Nanobody design against a putative quinol monooxygenase

The nanobody covers a surface made of a helical stretch of the target, a neighbouring strand and the loop that leads into it. The target is a putative quinol monooxygenase from Microbacteriaceae. All structures and binding outcomes here come from computation, and none has been measured.

Target sequence: MTSAHQGQQKILFAEFTARRGHEEEVNELLIGLTQQVRQEPGCVAFLPHRLAENAAKFFVYEIYRDDAAFEQHISAPYGLEFNTRLTPLIEEDASQLTWLRSIE

Starting nanobody: EVQLAESGGGLVEPGGSLRLSCAASGRTDGIFQSGWGRQAPGKQRELVATISTTGDPVYVDSVKGRFTISRDNAKNTVYLQMNSLKPEDTAVYYCNALYFDEGSYFISSWGQGTQVTVSS

Residues are numbered sequentially along each chain, with no antibody numbering scheme. At the start, binder F32, Q33, L47, T50 and V58 lie along the target's helical stretch from I74 to T84, while CDR3 reaches the strand bearing L97 and W99. Each step mutates the reference, the best design so far, and is compared with it.

Step 1 is S108E, at a CDR3 serine that only grazes the target's loop residues D93 and A94. The variant is predicted to bind worse and is dropped. It has no reliable pose to inspect, but a longer, negatively charged side chain may be unwelcome beside the acidic D93.

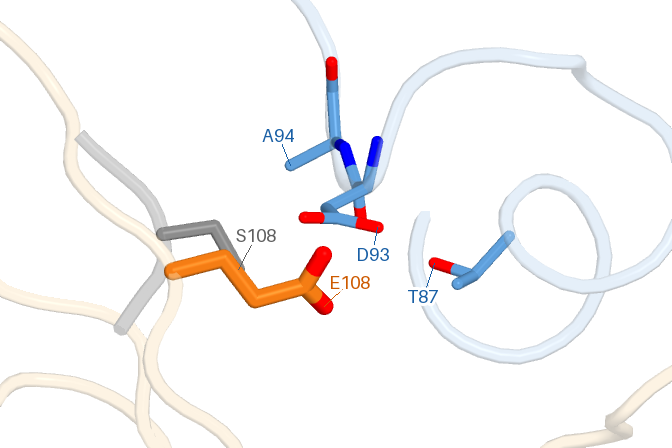
S108E near target T87, D93 and A94, with the old side chain in gray, the new one in orange and target residues in blue. The close-ups each come from a single predicted structure, whose polar contacts are dashed; some don't hold up in repeat predictions, and the text doesn't count them.

Step 2, F100I, replaces a CDR3 ring that rests against target F70, L97 and W99. Predicted binding is about the same, and the reference keeps F100. The isoleucine only brushes target I74, so the contacts do not explain why losing the ring costs so little.

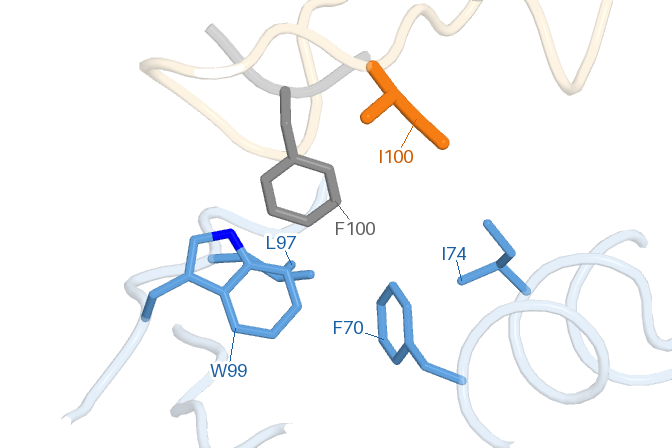
F100I with target F70, I74, L97 and W99.

Step 3 tries S108Y at the serine on the edge of target D93 and A94. The modelled interface deteriorates, and the serine stays. The variant cannot be placed with confidence. Tyrosine is uncharged, so size may be a problem here in its own right.

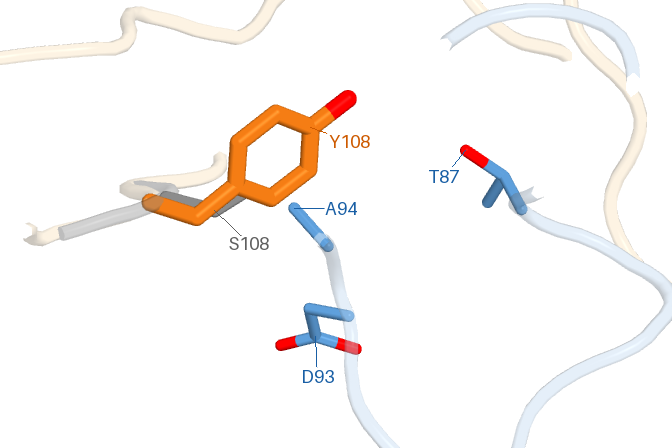
S108Y laid onto the earlier design's pose, near target T87, D93 and A94.

Step 4 combines T53Y and F100Y. T53, in CDR2, has no consistent contact with the target, while F100 lies against target F70, L97 and W99. The pair is predicted to bind worse, and neither is kept. No dependable pose emerges. Either extra bulk at 53 or a hydroxyl in the hydrophobic patch around 100 could be responsible.

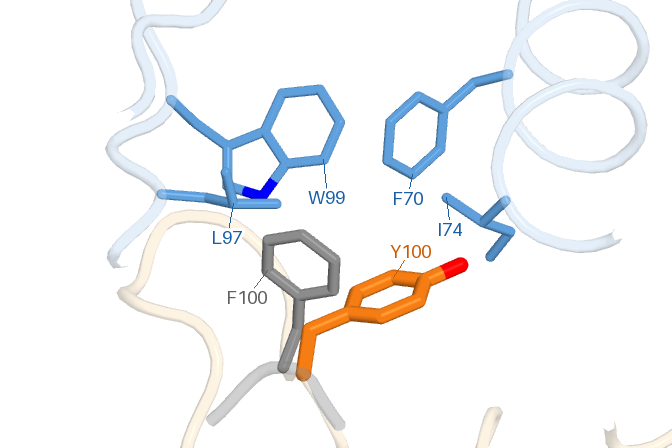
F100Y with target F70, I74, L97 and W99.

In step 5, T54I changes another CDR2 threonine without a stable partner on the target. Predicted binding worsens, so T54 remains. The pose is uncertain and contacts offer no explanation, though the loop may prefer a small polar residue here.

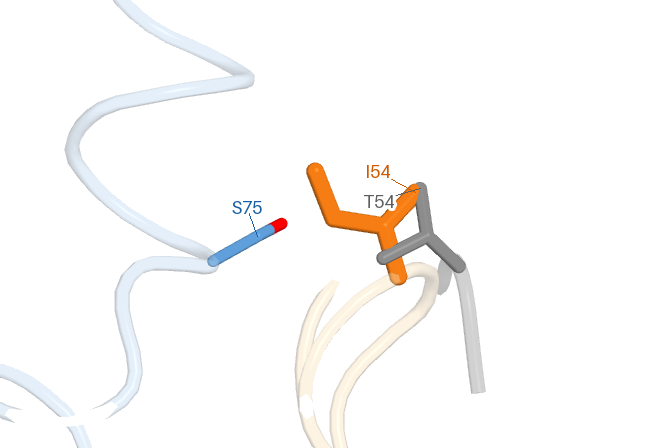
T54I near target S75.

Step 6 is V58F, at a CDR2 valine that sits against L80 and E81 on the target helix. The modelled interface improves greatly, and this design becomes the reference. F58 keeps both contacts and reaches a turn further, to target T84 and R85, while binder framework residue E46 gains contact with target P88. The ring probably covers helix surface that valine cannot reach, including the nonpolar parts of the glutamate and arginine side chains.

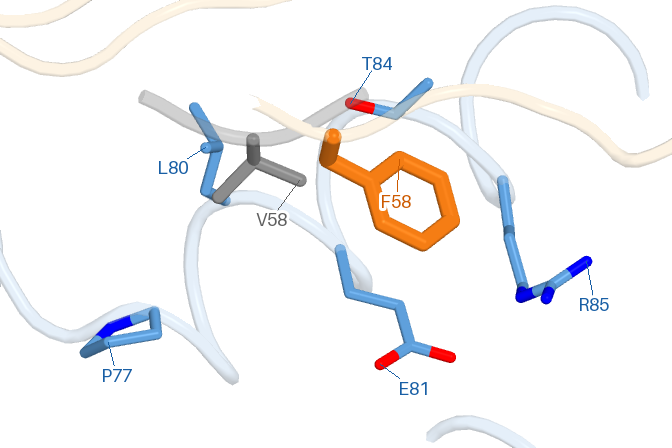
V58F with target P77, L80, E81, T84 and R85.

Step 7 makes S104L in CDR3, where the serine lies against target W99 and hydrogen-bonds to it through the backbone. The variant is predicted to bind far worse and is set aside. Its placement is unreliable. Leucine has the same backbone groups, so its bulk may prevent the close approach that the bond needs.

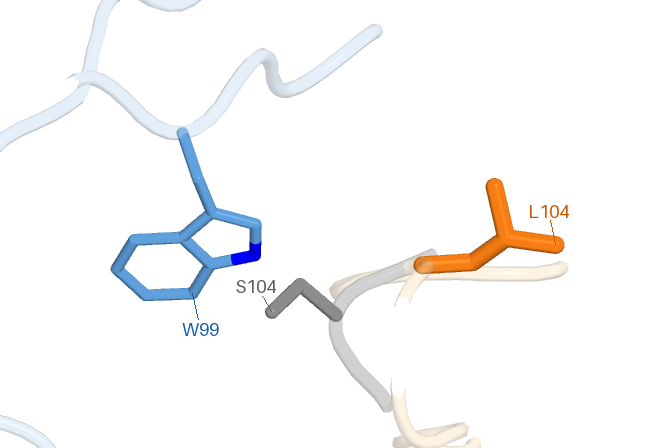
S104L laid onto the earlier design's pose, beside target W99.

Step 8, T50N, alters a CDR2 threonine that contacts target L80 and T84 and hydrogen-bonds to T84. The modelled interface deteriorates, and T50 is retained. Asparagine keeps the hydrogen bond and the L80 contact but no longer packs against T84, and binder E46 loses target P88. Threonine's methyl group may provide a fit that the hydrogen bond alone cannot replace.

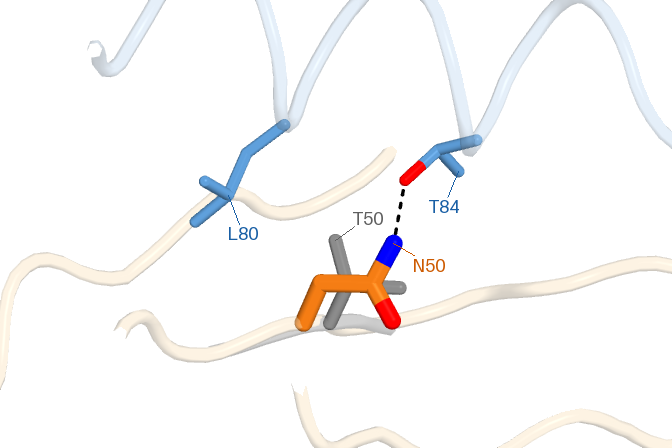
T50N with target L80 and T84.

Step 9 returns to S108Y, now alongside F58, with the serine still in marginal contact with target D93 and A94. This time the variant is predicted to bind far worse, and the reference is unchanged. Again there is no trustworthy pose, consistent with too little room for a ring.

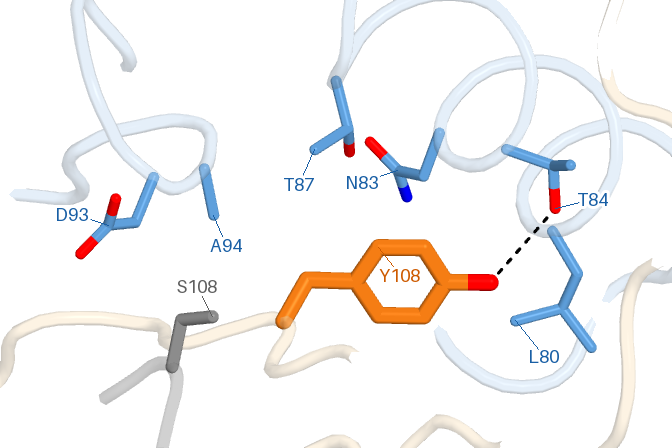
S108Y with target L80, N83, T84, T87, D93 and A94.

Step 10, F58L, replaces the ring spanning target L80, E81, T84 and R85. The modelled interface deteriorates sharply, so F58 stays. The leucine variant has no well-defined pose. Both valine and leucine fall short of phenylalanine, which suggests that a broad, flat side chain matters more than hydrophobicity alone.

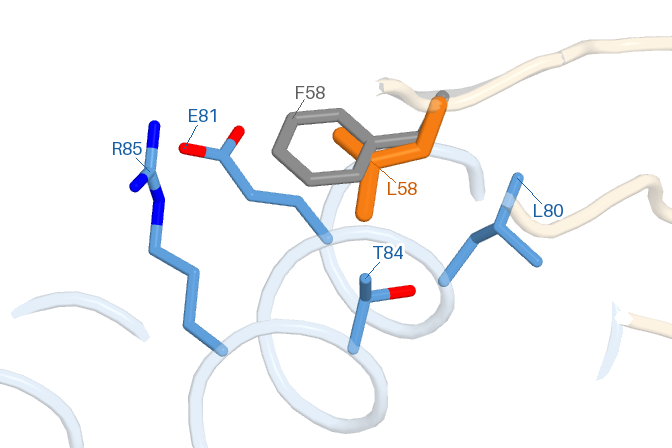
F58L laid onto the earlier design's pose, with target L80, E81, T84 and R85.

Step 11 is F106L, at a CDR3 residue that now rests on target A94 and L97. The variant is predicted to bind better and becomes the reference. L106 touches target S95 and L97. Elsewhere, binder S108 settles against target D93, and framework W110 meets target T87. The smaller side chain may let this end of CDR3 sit closer.

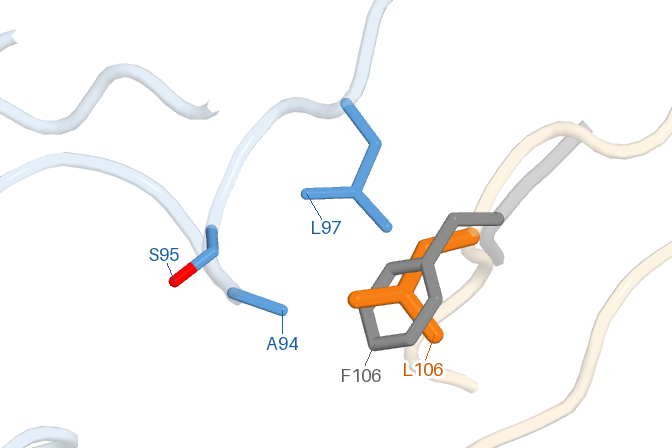
F106L with target A94, S95 and L97.

Step 12 pairs S52N with P57E, at two CDR2 positions that each just skim target L80. The modelled interface improves, and both mutations pass into the reference. N52 hydrogen-bonds to the backbone of target S75 and lies against L80, while E57 still hardly contacts L80. Binder D56 gains target P77, and binder L98 loses target N83. The new hydrogen bond is a plausible cause, but removing proline could also reshape the loop, and neither mutation is tested alone.

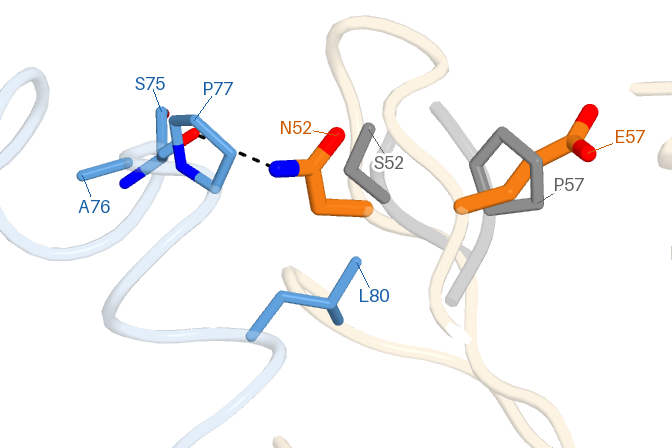
S52N and P57E with target S75, A76, P77 and L80.

Step 13, D56N, removes the charge from the CDR2 residue resting on target P77. The variant is predicted to bind worse, so D56 is kept. N56 still touches P77, although binder L106 loses target S95. The local contacts do not account for the result.

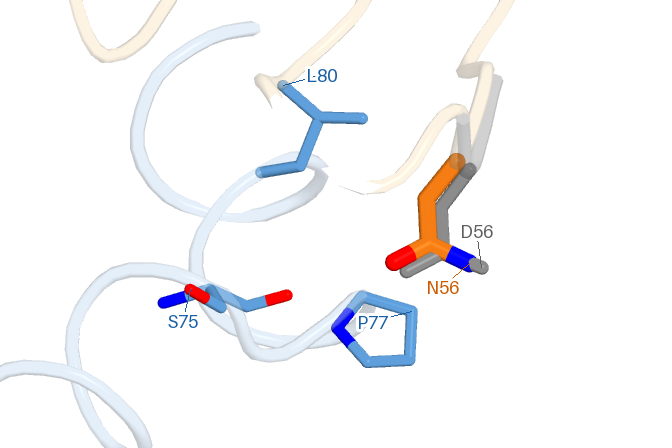
D56N with target S75, P77 and L80.

In step 14, T53H replaces a threonine that now lightly touches target S75. Predicted binding is essentially unchanged, and the reference keeps T53. Histidine lies against S75 and hydrogen-bonds to both it and target E71. These bonds may do little more than replace bonds to water.

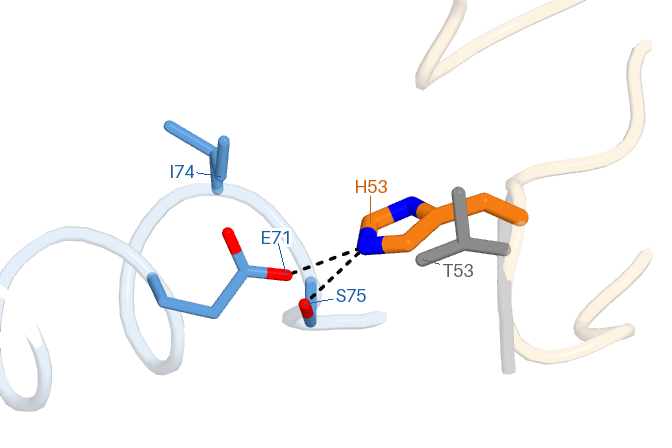
T53H with target E71, I74 and S75.

Step 15, S108G, removes the side chain now resting on target D93. The modelled interface holds about level, and the mutation is not carried forward. Glycine only grazes target D93 and A94, and binder L98 regains target N83. Taken with the glutamate and tyrosine results, this suggests that smallness matters more here than the serine hydroxyl.

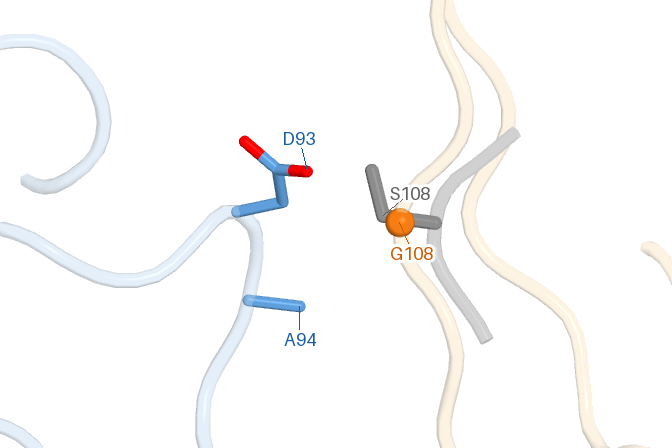
S108G with target D93 and A94.

Step 16 is T54Y, at a threonine now in faint contact with target S75. The variant is predicted to bind far worse and is discarded. Tyrosine does pack against S75, but binder N52 loses target L80 and binder L106 loses target S95. As isoleucine also fares poorly, a larger, more hydrophobic residue here may disturb how the binder sits.

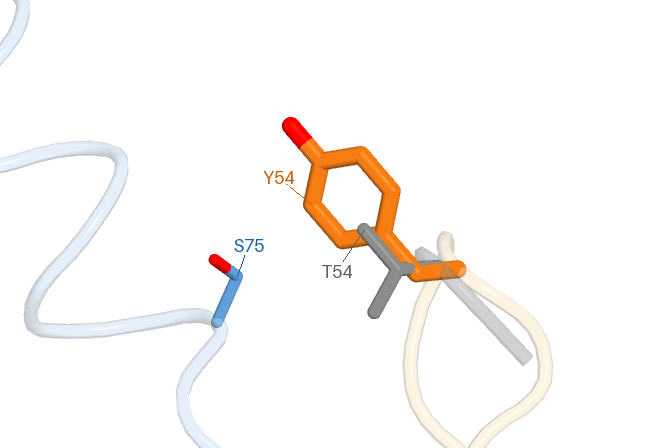
T54Y beside target S75.

The best design overall comes from step 12 and carries S52N, P57E, V58F and F106L. It is predicted to bind far better than the starting nanobody, with a confidently modelled interface.

Final nanobody: EVQLAESGGGLVEPGGSLRLSCAASGRTDGIFQSGWGRQAPGKQRELVATINTTGDEFYVDSVKGRFTISRDNAKNTVYLQMNSLKPEDTAVYYCNALYFDEGSYLISSWGQGTQVTVSS

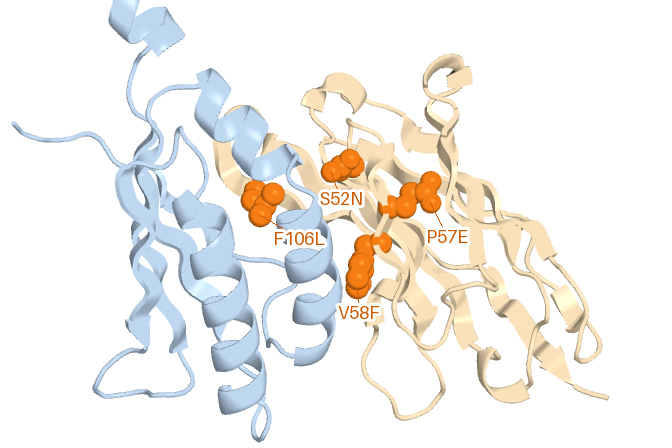
The final complex, with the target in pale blue, the binder in pale orange and side chains that differ from the start as orange spheres.

The predictions favor close coverage of the target helix from L80 to R85, with an aromatic ring at binder position 58 and a threonine at 50 that both packs against and hydrogen-bonds to target T84. They favor aspartate over asparagine at 56, beside target P77, and N52 with E57 as a pair. Binder F32 and Q33 also meet the helical stretch, and framework Q44, E46, L47 and W110 extend the interface to target R19, T84, T87 and P88, though none of these binder residues is varied.

Along the target's strand and loop, the predictions favor modest side chains on the binder: serine at 104 against target W99, leucine at 106 against S95 and L97, and serine or glycine at 108 near D93. Position 100 accepts phenylalanine or isoleucine. The changes to avoid are added bulk at 54, 104 or 108, a smaller aliphatic residue at 58, and asparagine at 50. Extra contacts at the CDR2 tip, near target S75, do not by themselves improve predicted binding.